Our target was uL24, a protein of the large subunit of the bacterial ribosome. The site was a face of strands and neighbouring loops, where hydrophobic side chains lay among charged ones.

The target sequence: MKKIKIKKDDQVLVIAGKDKGKKGNVIRVITSKNQAVVEGVNISTRHIKARPGVSQTGIVKGESPIHISNLLLVDPETGKSGRAYKKKLEDGSKVRMVKSGRR

The starting binder, a nanobody: QVQLVESGGGLVQAGGSLRLSCAASGFSVELYTMYWYRQAPGKEREWVAAILVNFGDTEYADSVKGRFTISRDNAKNTVYLQMNSLKPEDTAVYYCYVYDDGKYWGQGTQVTVSA

Residues are numbered sequentially along each chain, with no antibody numbering scheme. Nothing was measured in a lab: every structure was computed, and every effect was judged from those predictions.

At the outset, the binder's CDR1 lay along target K61 and E63, CDR2 and the framework covered target I27, R28 and K8, and CDR3 reached target E39 and I43. A script chose the edits, all in the binder, and applied them to the best design so far, which I'll call the baseline.

## Mutant 1: Y97N and Y99F

With Y97N and Y99F in CDR3, the target was predicted to be engaged far worse than by the baseline. Binder Y97 had hydrogen-bonded to target E39, and Y99 had rested on target G40 and I43. Both hydroxyls and one ring were now gone. The mutant could not be placed reliably, so we had no new contacts to inspect.

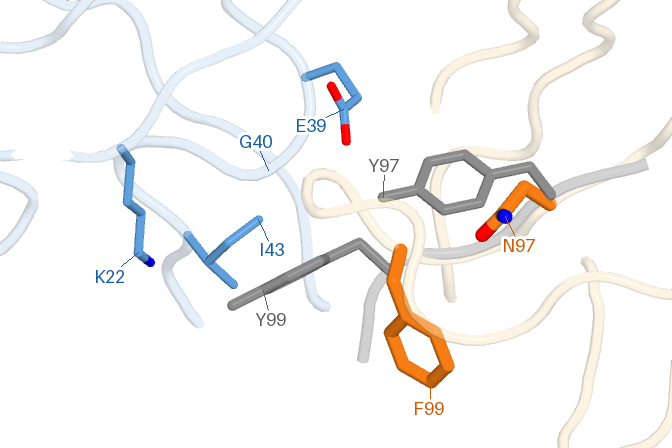
Y97N and Y99F overlaid on the baseline pose near target E39, G40 and I43, with old side chains gray, new ones orange and target residues blue. These views use one predicted model apiece and draw its polar contacts as dashes; the description keeps to bonds found in a majority of the models.

## Mutant 2: L52T and Y99E

L52T with Y99E was expected to weaken the complex greatly. Binder L52, in CDR2, had covered target I27, and Y99 had covered target I43. No dependable pose emerged, plausibly because both hydrophobic residues were left facing polar partners.

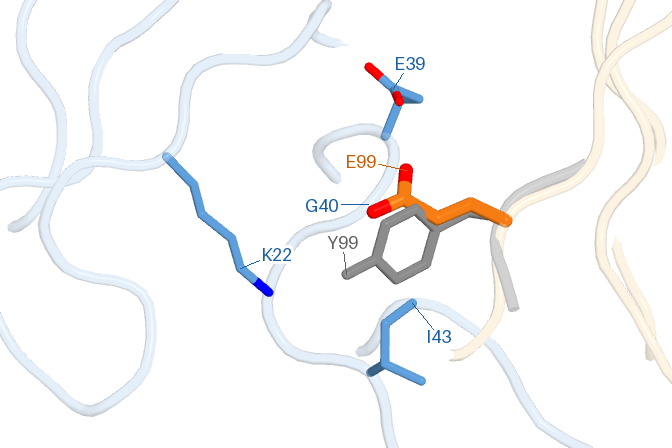
Y99E overlaid on the baseline pose near target K22, E39, G40 and I43.

## Mutant 3: L31F and F55L

Once L31F and F55L were made, the modelled grip was much looser. Binder L31, in CDR1, had shared a backbone hydrogen bond with target K61, while F55, in CDR2, had leaned on target V54. The new pose was uncertain. Both edits kept hydrophobic character, so shape may have been the trouble.

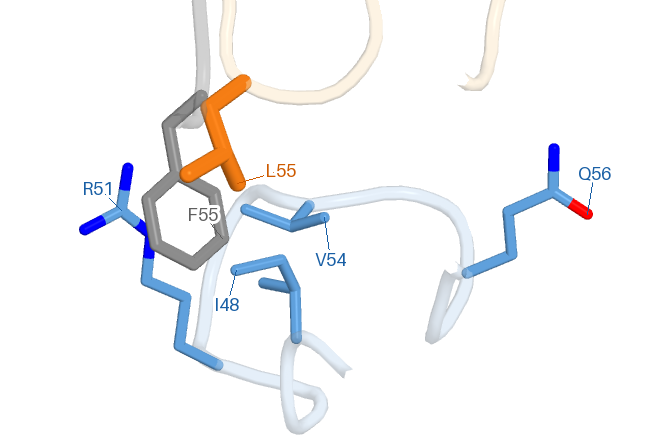
F55L with target I48, R51, V54 and Q56.

## Mutant 4: Y32E and Y35N

For the Y32E and Y35N mutant, predicted binding deteriorated sharply. In CDR1, Y32 had lain against target K61, and Y35 had spanned target I27 and E39 while hydrogen-bonding to E63. Asparagine was probably too short to do both jobs, although without a trustworthy pose neither edit could be singled out.

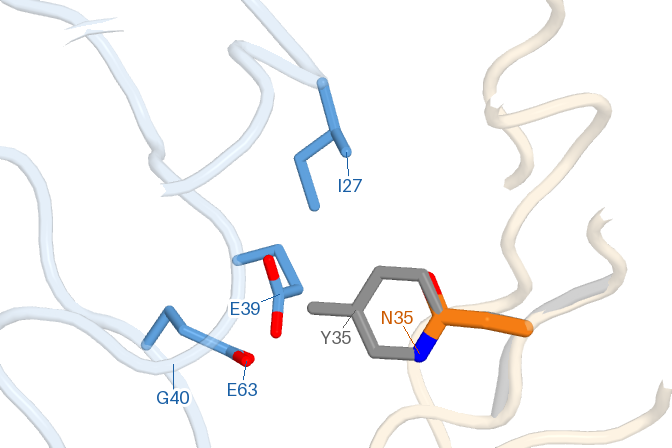
Y35N overlaid on the baseline pose near target I27, E39 and E63.

## Mutant 5: Y35H and D101E

With Y35H and D101E in place, computed engagement was far poorer. Binder D101, in CDR3, had made no lasting contact, so suspicion fell on the loss of Y35. The mutant's placement was unclear, but histidine's smaller ring might not have covered target I27 and reached E63 together.

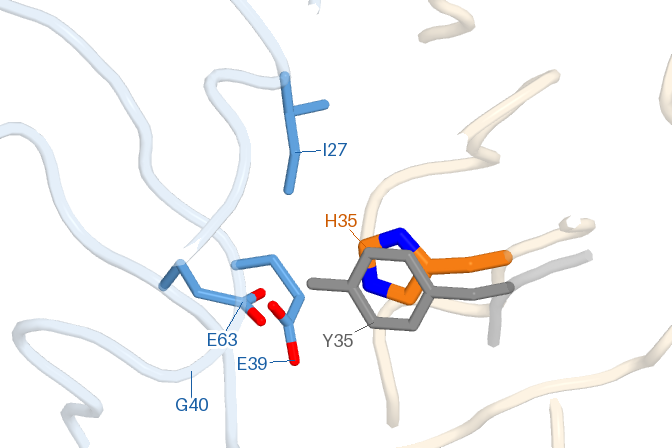
Y35H with target I27, E39, G40 and E63.

## Mutant 6: L31T and N54F

L31T with N54F was expected to strengthen the complex, and this mutant became the baseline. Binder T31 kept the backbone bond to target K61 and added contact with V60. In CDR2, N54 had hydrogen-bonded to target R46, whereas F54 lay across target S44, R46 and the stretch from V60 to S64.

Next door, binder F55 moved from target V54 onto the hydrophobic I30, V37 and P65, while binder E30 and V53 lost backbone bonds to target Q56. Broader burial probably outweighed the lost bonds, though the edits were never tested apart.

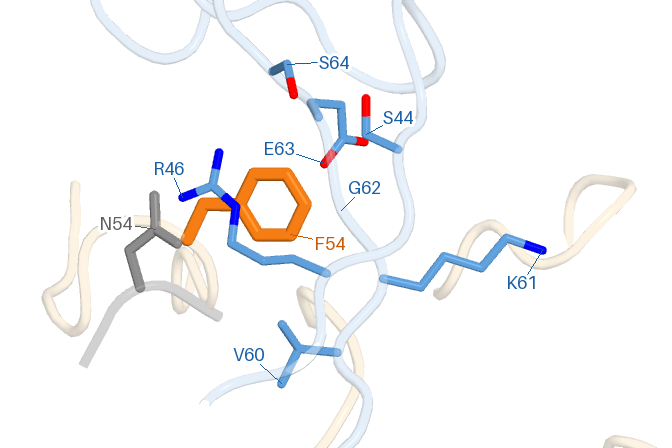
N54F with target S44, R46 and V60 through S64.

## Mutant 7: E30Y and E59Q

Once E30Y and E59Q were made, the binder was predicted to grip more loosely. In CDR1, Y30 gained packing and a backbone bond at target Q56, which E30 had only grazed. In CDR2, however, E59 had formed salt bridges with target K8 and R28, and Q59 kept only a hydrogen bond to K8 and its packing on I27 and R28. Binder D62 also lost its salt bridge to K8. This basic patch seemed to want a negative charge.

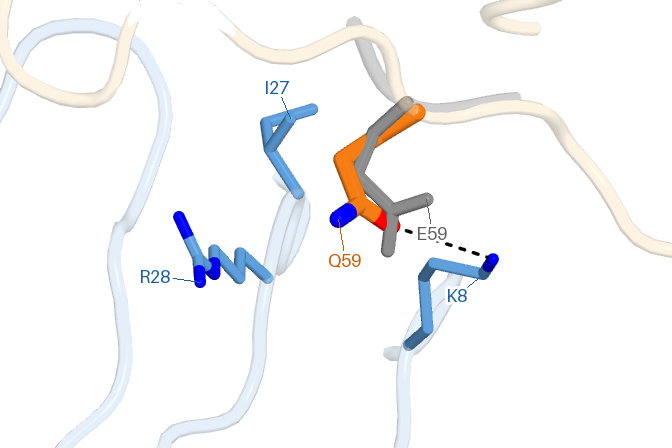
E59Q with target K8, I27 and R28.

## Mutant 8: Y35P and Y97R

For Y35P with Y97R, modelled binding fell steeply. Binder R97 replaced the tyrosine's hydrogen bond to target E39 with a salt bridge, but P35 kept none of the contacts with target I27, E39 and E63. The new charge pair apparently could not make up for that, and proline may also have strained the binder's strand.

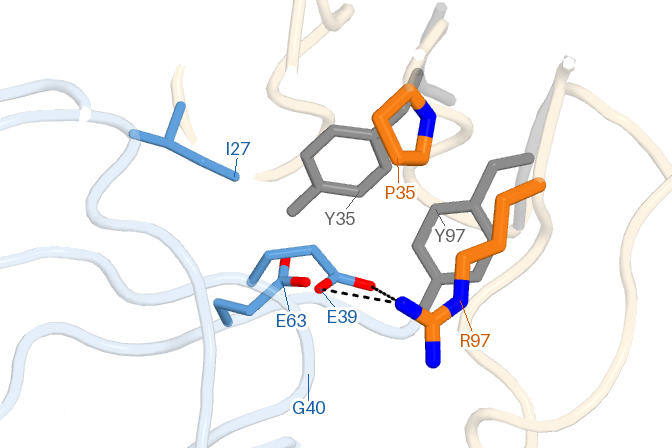
Y35P and Y97R with target I27, E39, G40 and E63.

## Mutant 9: E30F and K103L

With E30F and K103L in place, the target was engaged less well in the prediction. Binder F30 gained a backbone bond to target Q56, and L103, in CDR3, only skimmed target E39, as the lysine had. The contacts did not explain the decline, though removing a positive charge near E39 might have contributed.

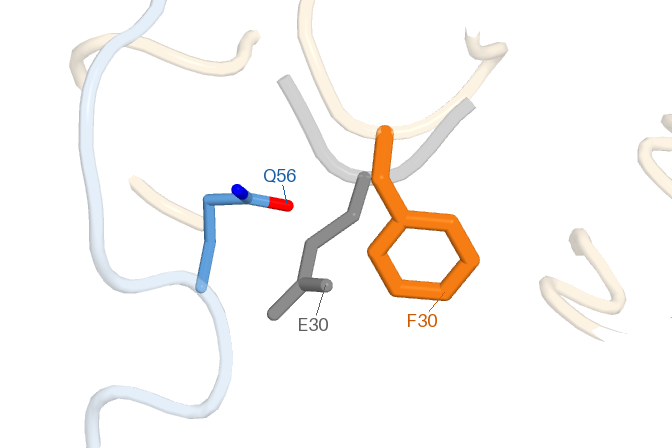
E30F with target Q56.

## Mutant 10: Y35G and L52F

Y35G with L52F was expected to weaken the complex severely, and no credible pose was found. Both original side chains had rested on target I27. Glycine presumably left a hole that a bulkier residue at binder position 52 could not fill.

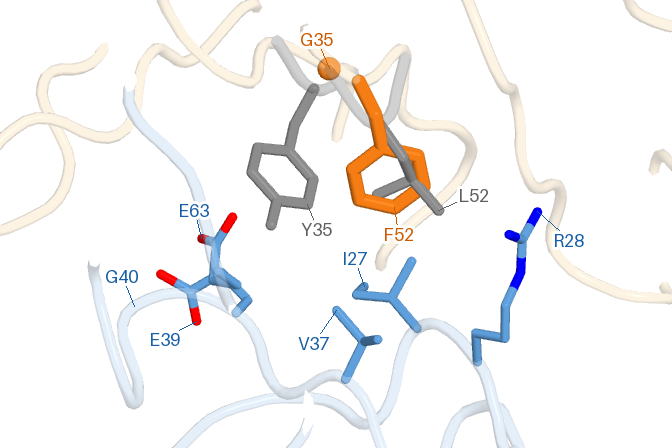
Y35G and L52F overlaid on the baseline pose near target I27, R28, E39 and E63.

## Mutant 11: Y35N and Y97N

Once Y35N and Y97N were made, the predicted grip was far looser, and the binder's position was unresolved. Both tyrosines had lain against target E39, with Y35 bonding to target E63 and Y97 to E39 itself. Asparagine can also donate hydrogen bonds, but it probably lacked the reach and surface needed here.

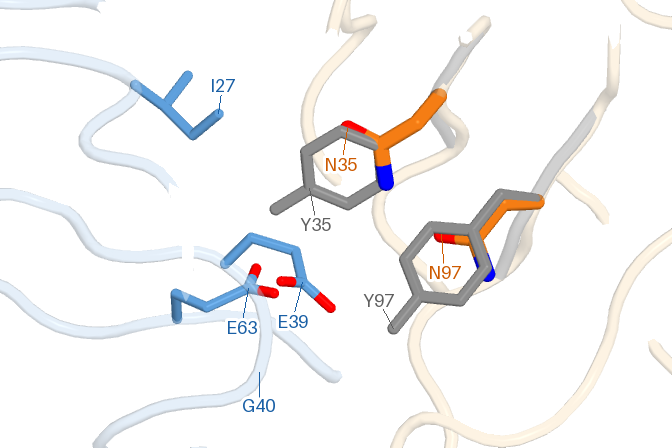
Y35N and Y97N overlaid on the baseline pose near target I27, E39 and E63.

## Mutant 12: Y32H and D101S

For Y32H with D101S, predicted binding was about unchanged, so the baseline stayed. Binder H32 only brushed target K61, where the tyrosine had packed, and position 101 remained marginal. Binder T33 and D100 gained backbone bonds to K61, perhaps offsetting small losses elsewhere. Neither original side chain looked essential.

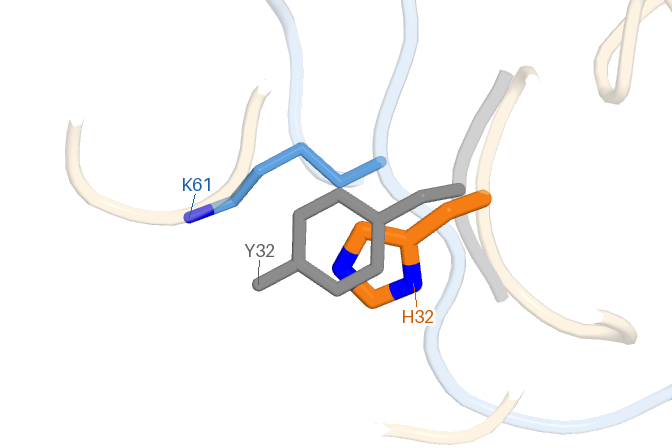
Y32H with target K61.

## Mutant 13: T33N and Y99D

With T33N and Y99D in place, computed engagement was much worse, with no reliable pose. Binder T33, in CDR1, had sat lightly against target K61 through E63. In this baseline, Y99 had bonded to target K22 as well as covering G40 and I43. Like glutamate earlier, aspartate may have been a poor fit beside hydrophobic I43 and acidic E39.

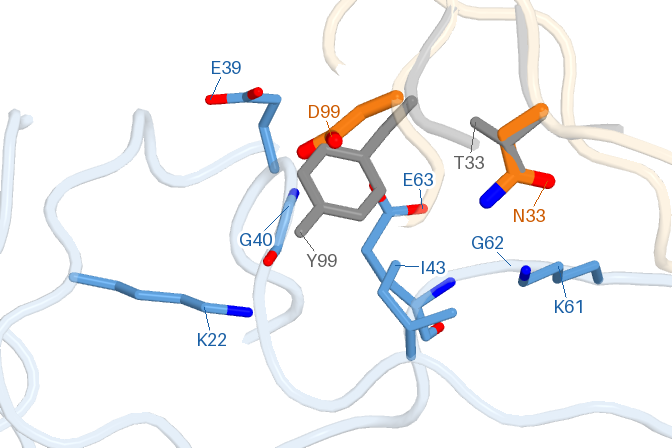
T33N and Y99D overlaid on the baseline pose near target E39, I43, K61 and E63.

## Mutant 14: Y35R and F54Y

Y35R with F54Y was expected to weaken the complex. Binder R35 formed a salt bridge with target E63 but gave up the packing on I27 and E39. Binder Y54 kept target R46 and S64 and reached P65, yet lost S44 and V60 through E63, perhaps because its hydroxyl did not fit. Either loss could have mattered.

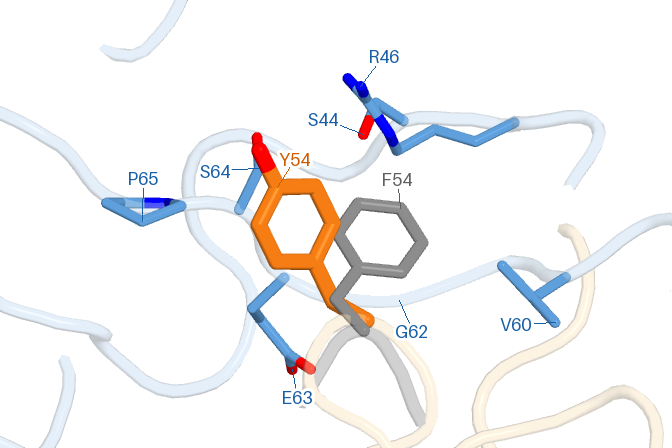
F54Y with target S44, R46, V60, E63, S64 and P65.

## Mutant 15: Y97P and D100N

Once Y97P and D100N were made, the modelled grip was about as tight as the baseline's, and the edits were not kept. Binder P97 let go of target E39, but the framework's Y37 picked up a hydrogen bond to it. Binder N100 exchanged a salt bridge with target K61 for a backbone bond. So Y97 was replaceable here, possibly because a neighbour stepped in.

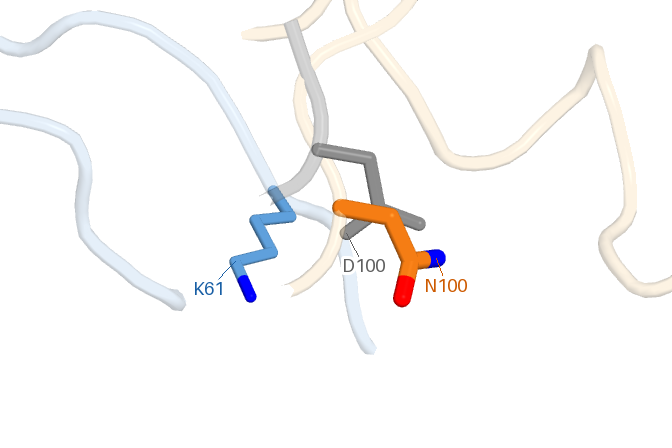
D100N with target K61.

## Mutant 16: L52R and F55V

For L52R with F55V, predicted binding deteriorated greatly. Binder L52 had covered target I27, and F55 had covered I30, V37 and P65. The pose was too uncertain to read, but arginine would have brought a positive charge near target R28, while valine offered less hydrophobic surface.

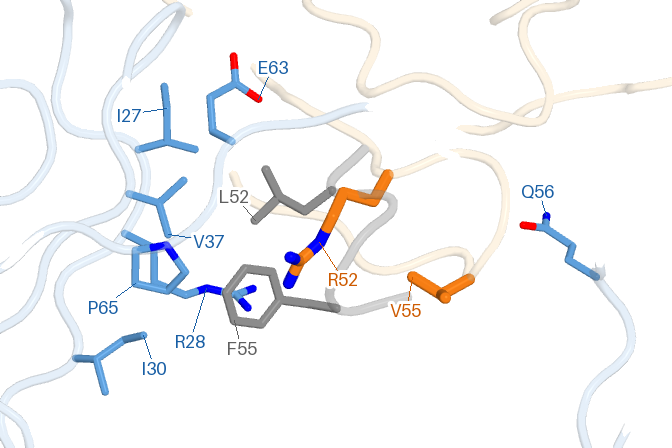
L52R and F55V overlaid on the baseline pose near target I27, R28, I30, V37 and P65.

## Mutant 17: F55V and Y97P

With F55V and Y97P in place, predicted engagement was worse than the baseline's. Binder V55 hardly reached target I30, V37 and P65, and P97 again lost target E39. Since Y97P had been tolerated alongside D100N, the missing phenylalanine was the likelier cause.

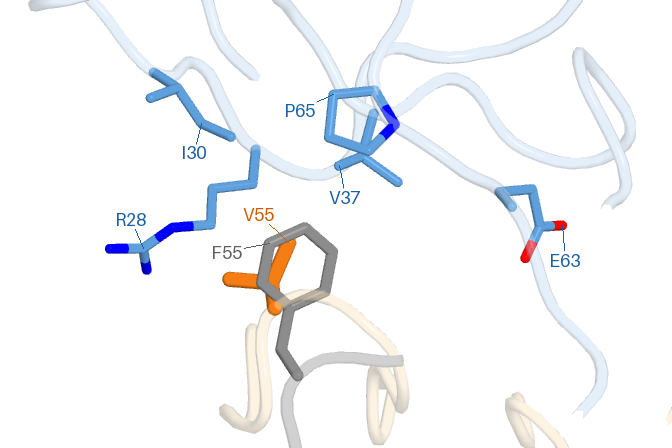
F55V with target R28, I30, V37 and P65.

## Mutant 18: Y99V and K103R

Y99V with K103R was expected to strengthen the complex, and both edits were carried forward. Binder V99 lost the bond to target K22 but still sat on G40 and I43. Where K103 had only skimmed target E39, R103 formed a salt bridge with it and hydrogen-bonded to the backbone of target K23. Binder Y37 also closed in on E39. Arginine's long reach and several hydrogen-bond donors offered a plausible explanation, though valine may have helped too.

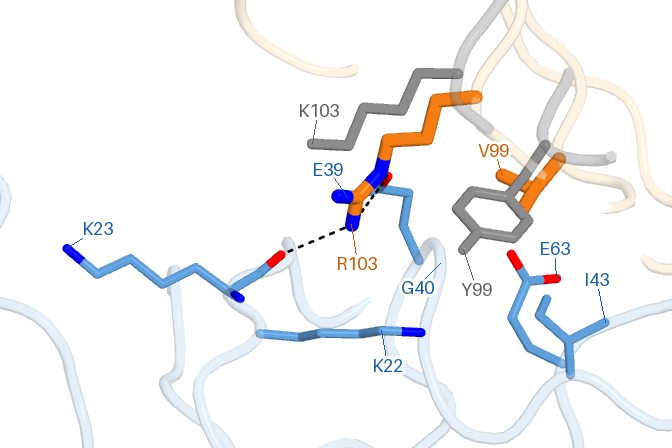
Y99V and K103R with target K22, K23, E39, G40 and I43.

## Mutant 19: Y35I and D57Q

Once Y35I and D57Q were made, the computed grip was far looser, and no convincing pose remained. Isoleucine could not supply Y35's hydrogen bond to target E63, and glutamine lacked the charge that had paired D57, in CDR2, with target R28. Both losses may have contributed.

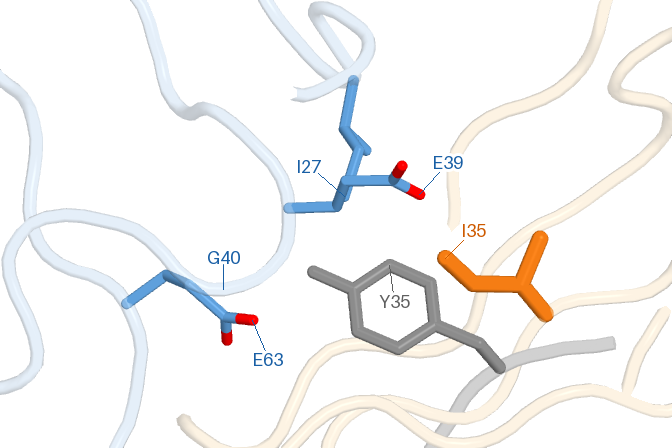
Y35I with target I27, E39, G40 and E63.

## What this target wanted

The best design overall was mutant 18, carrying L31T, N54F, Y99V and K103R. It was predicted to bind far better than the starting design, although its modelled interface was only moderately confident.

The final sequence: QVQLVESGGGLVQAGGSLRLSCAASGFSVETYTMYWYRQAPGKEREWVAAILVFFGDTEYADSVKGRFTISRDNAKNTVYLQMNSLKPEDTAVYYCYVVDDGRYWGQGTQVTVSA

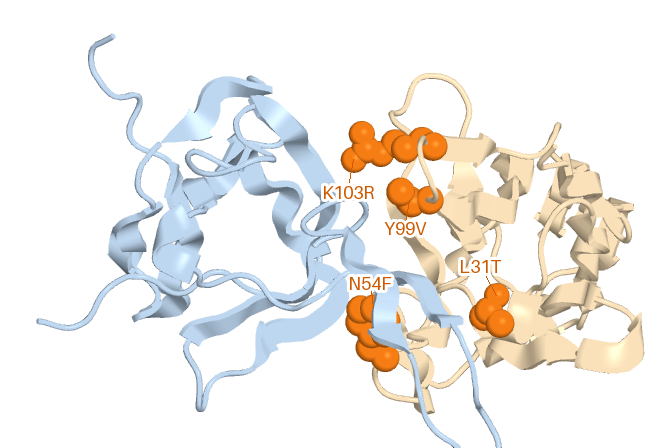
The final complex, with the target pale blue, the binder pale orange and side chains that differ from the start as orange spheres.

So what should you take away? Remember that edits came in pairs, so each position's role was inferred. The predictions favored tyrosine at binder position 35, with its ring on target I27 and E39 and its hydroxyl at E63. Every mutant that replaced it lost ground. In CDR2, they favored leucine at 52 over target I27, phenylalanine at 54 along target V60 to S64, and another phenylalanine at 55 against target I30, V37 and P65.

Around that core, the predictions favored matching charges: acidic binder residues at 57 and 59 for the target's K8 and R28 patch, and arginine at 103 for target E39. Threonine suited binder position 31, beside target V60, and valine sufficed at 99, over target I43. Binder positions 32, 97, 100 and 101 tolerated some change.

The predictions argued against shrinking the core aromatics, putting polar or bulkier residues at binder position 52, neutralizing the acids facing target R28, and placing an acid at binder position 99. Aromatics at binder position 30 reached target Q56, but came with no predicted benefit.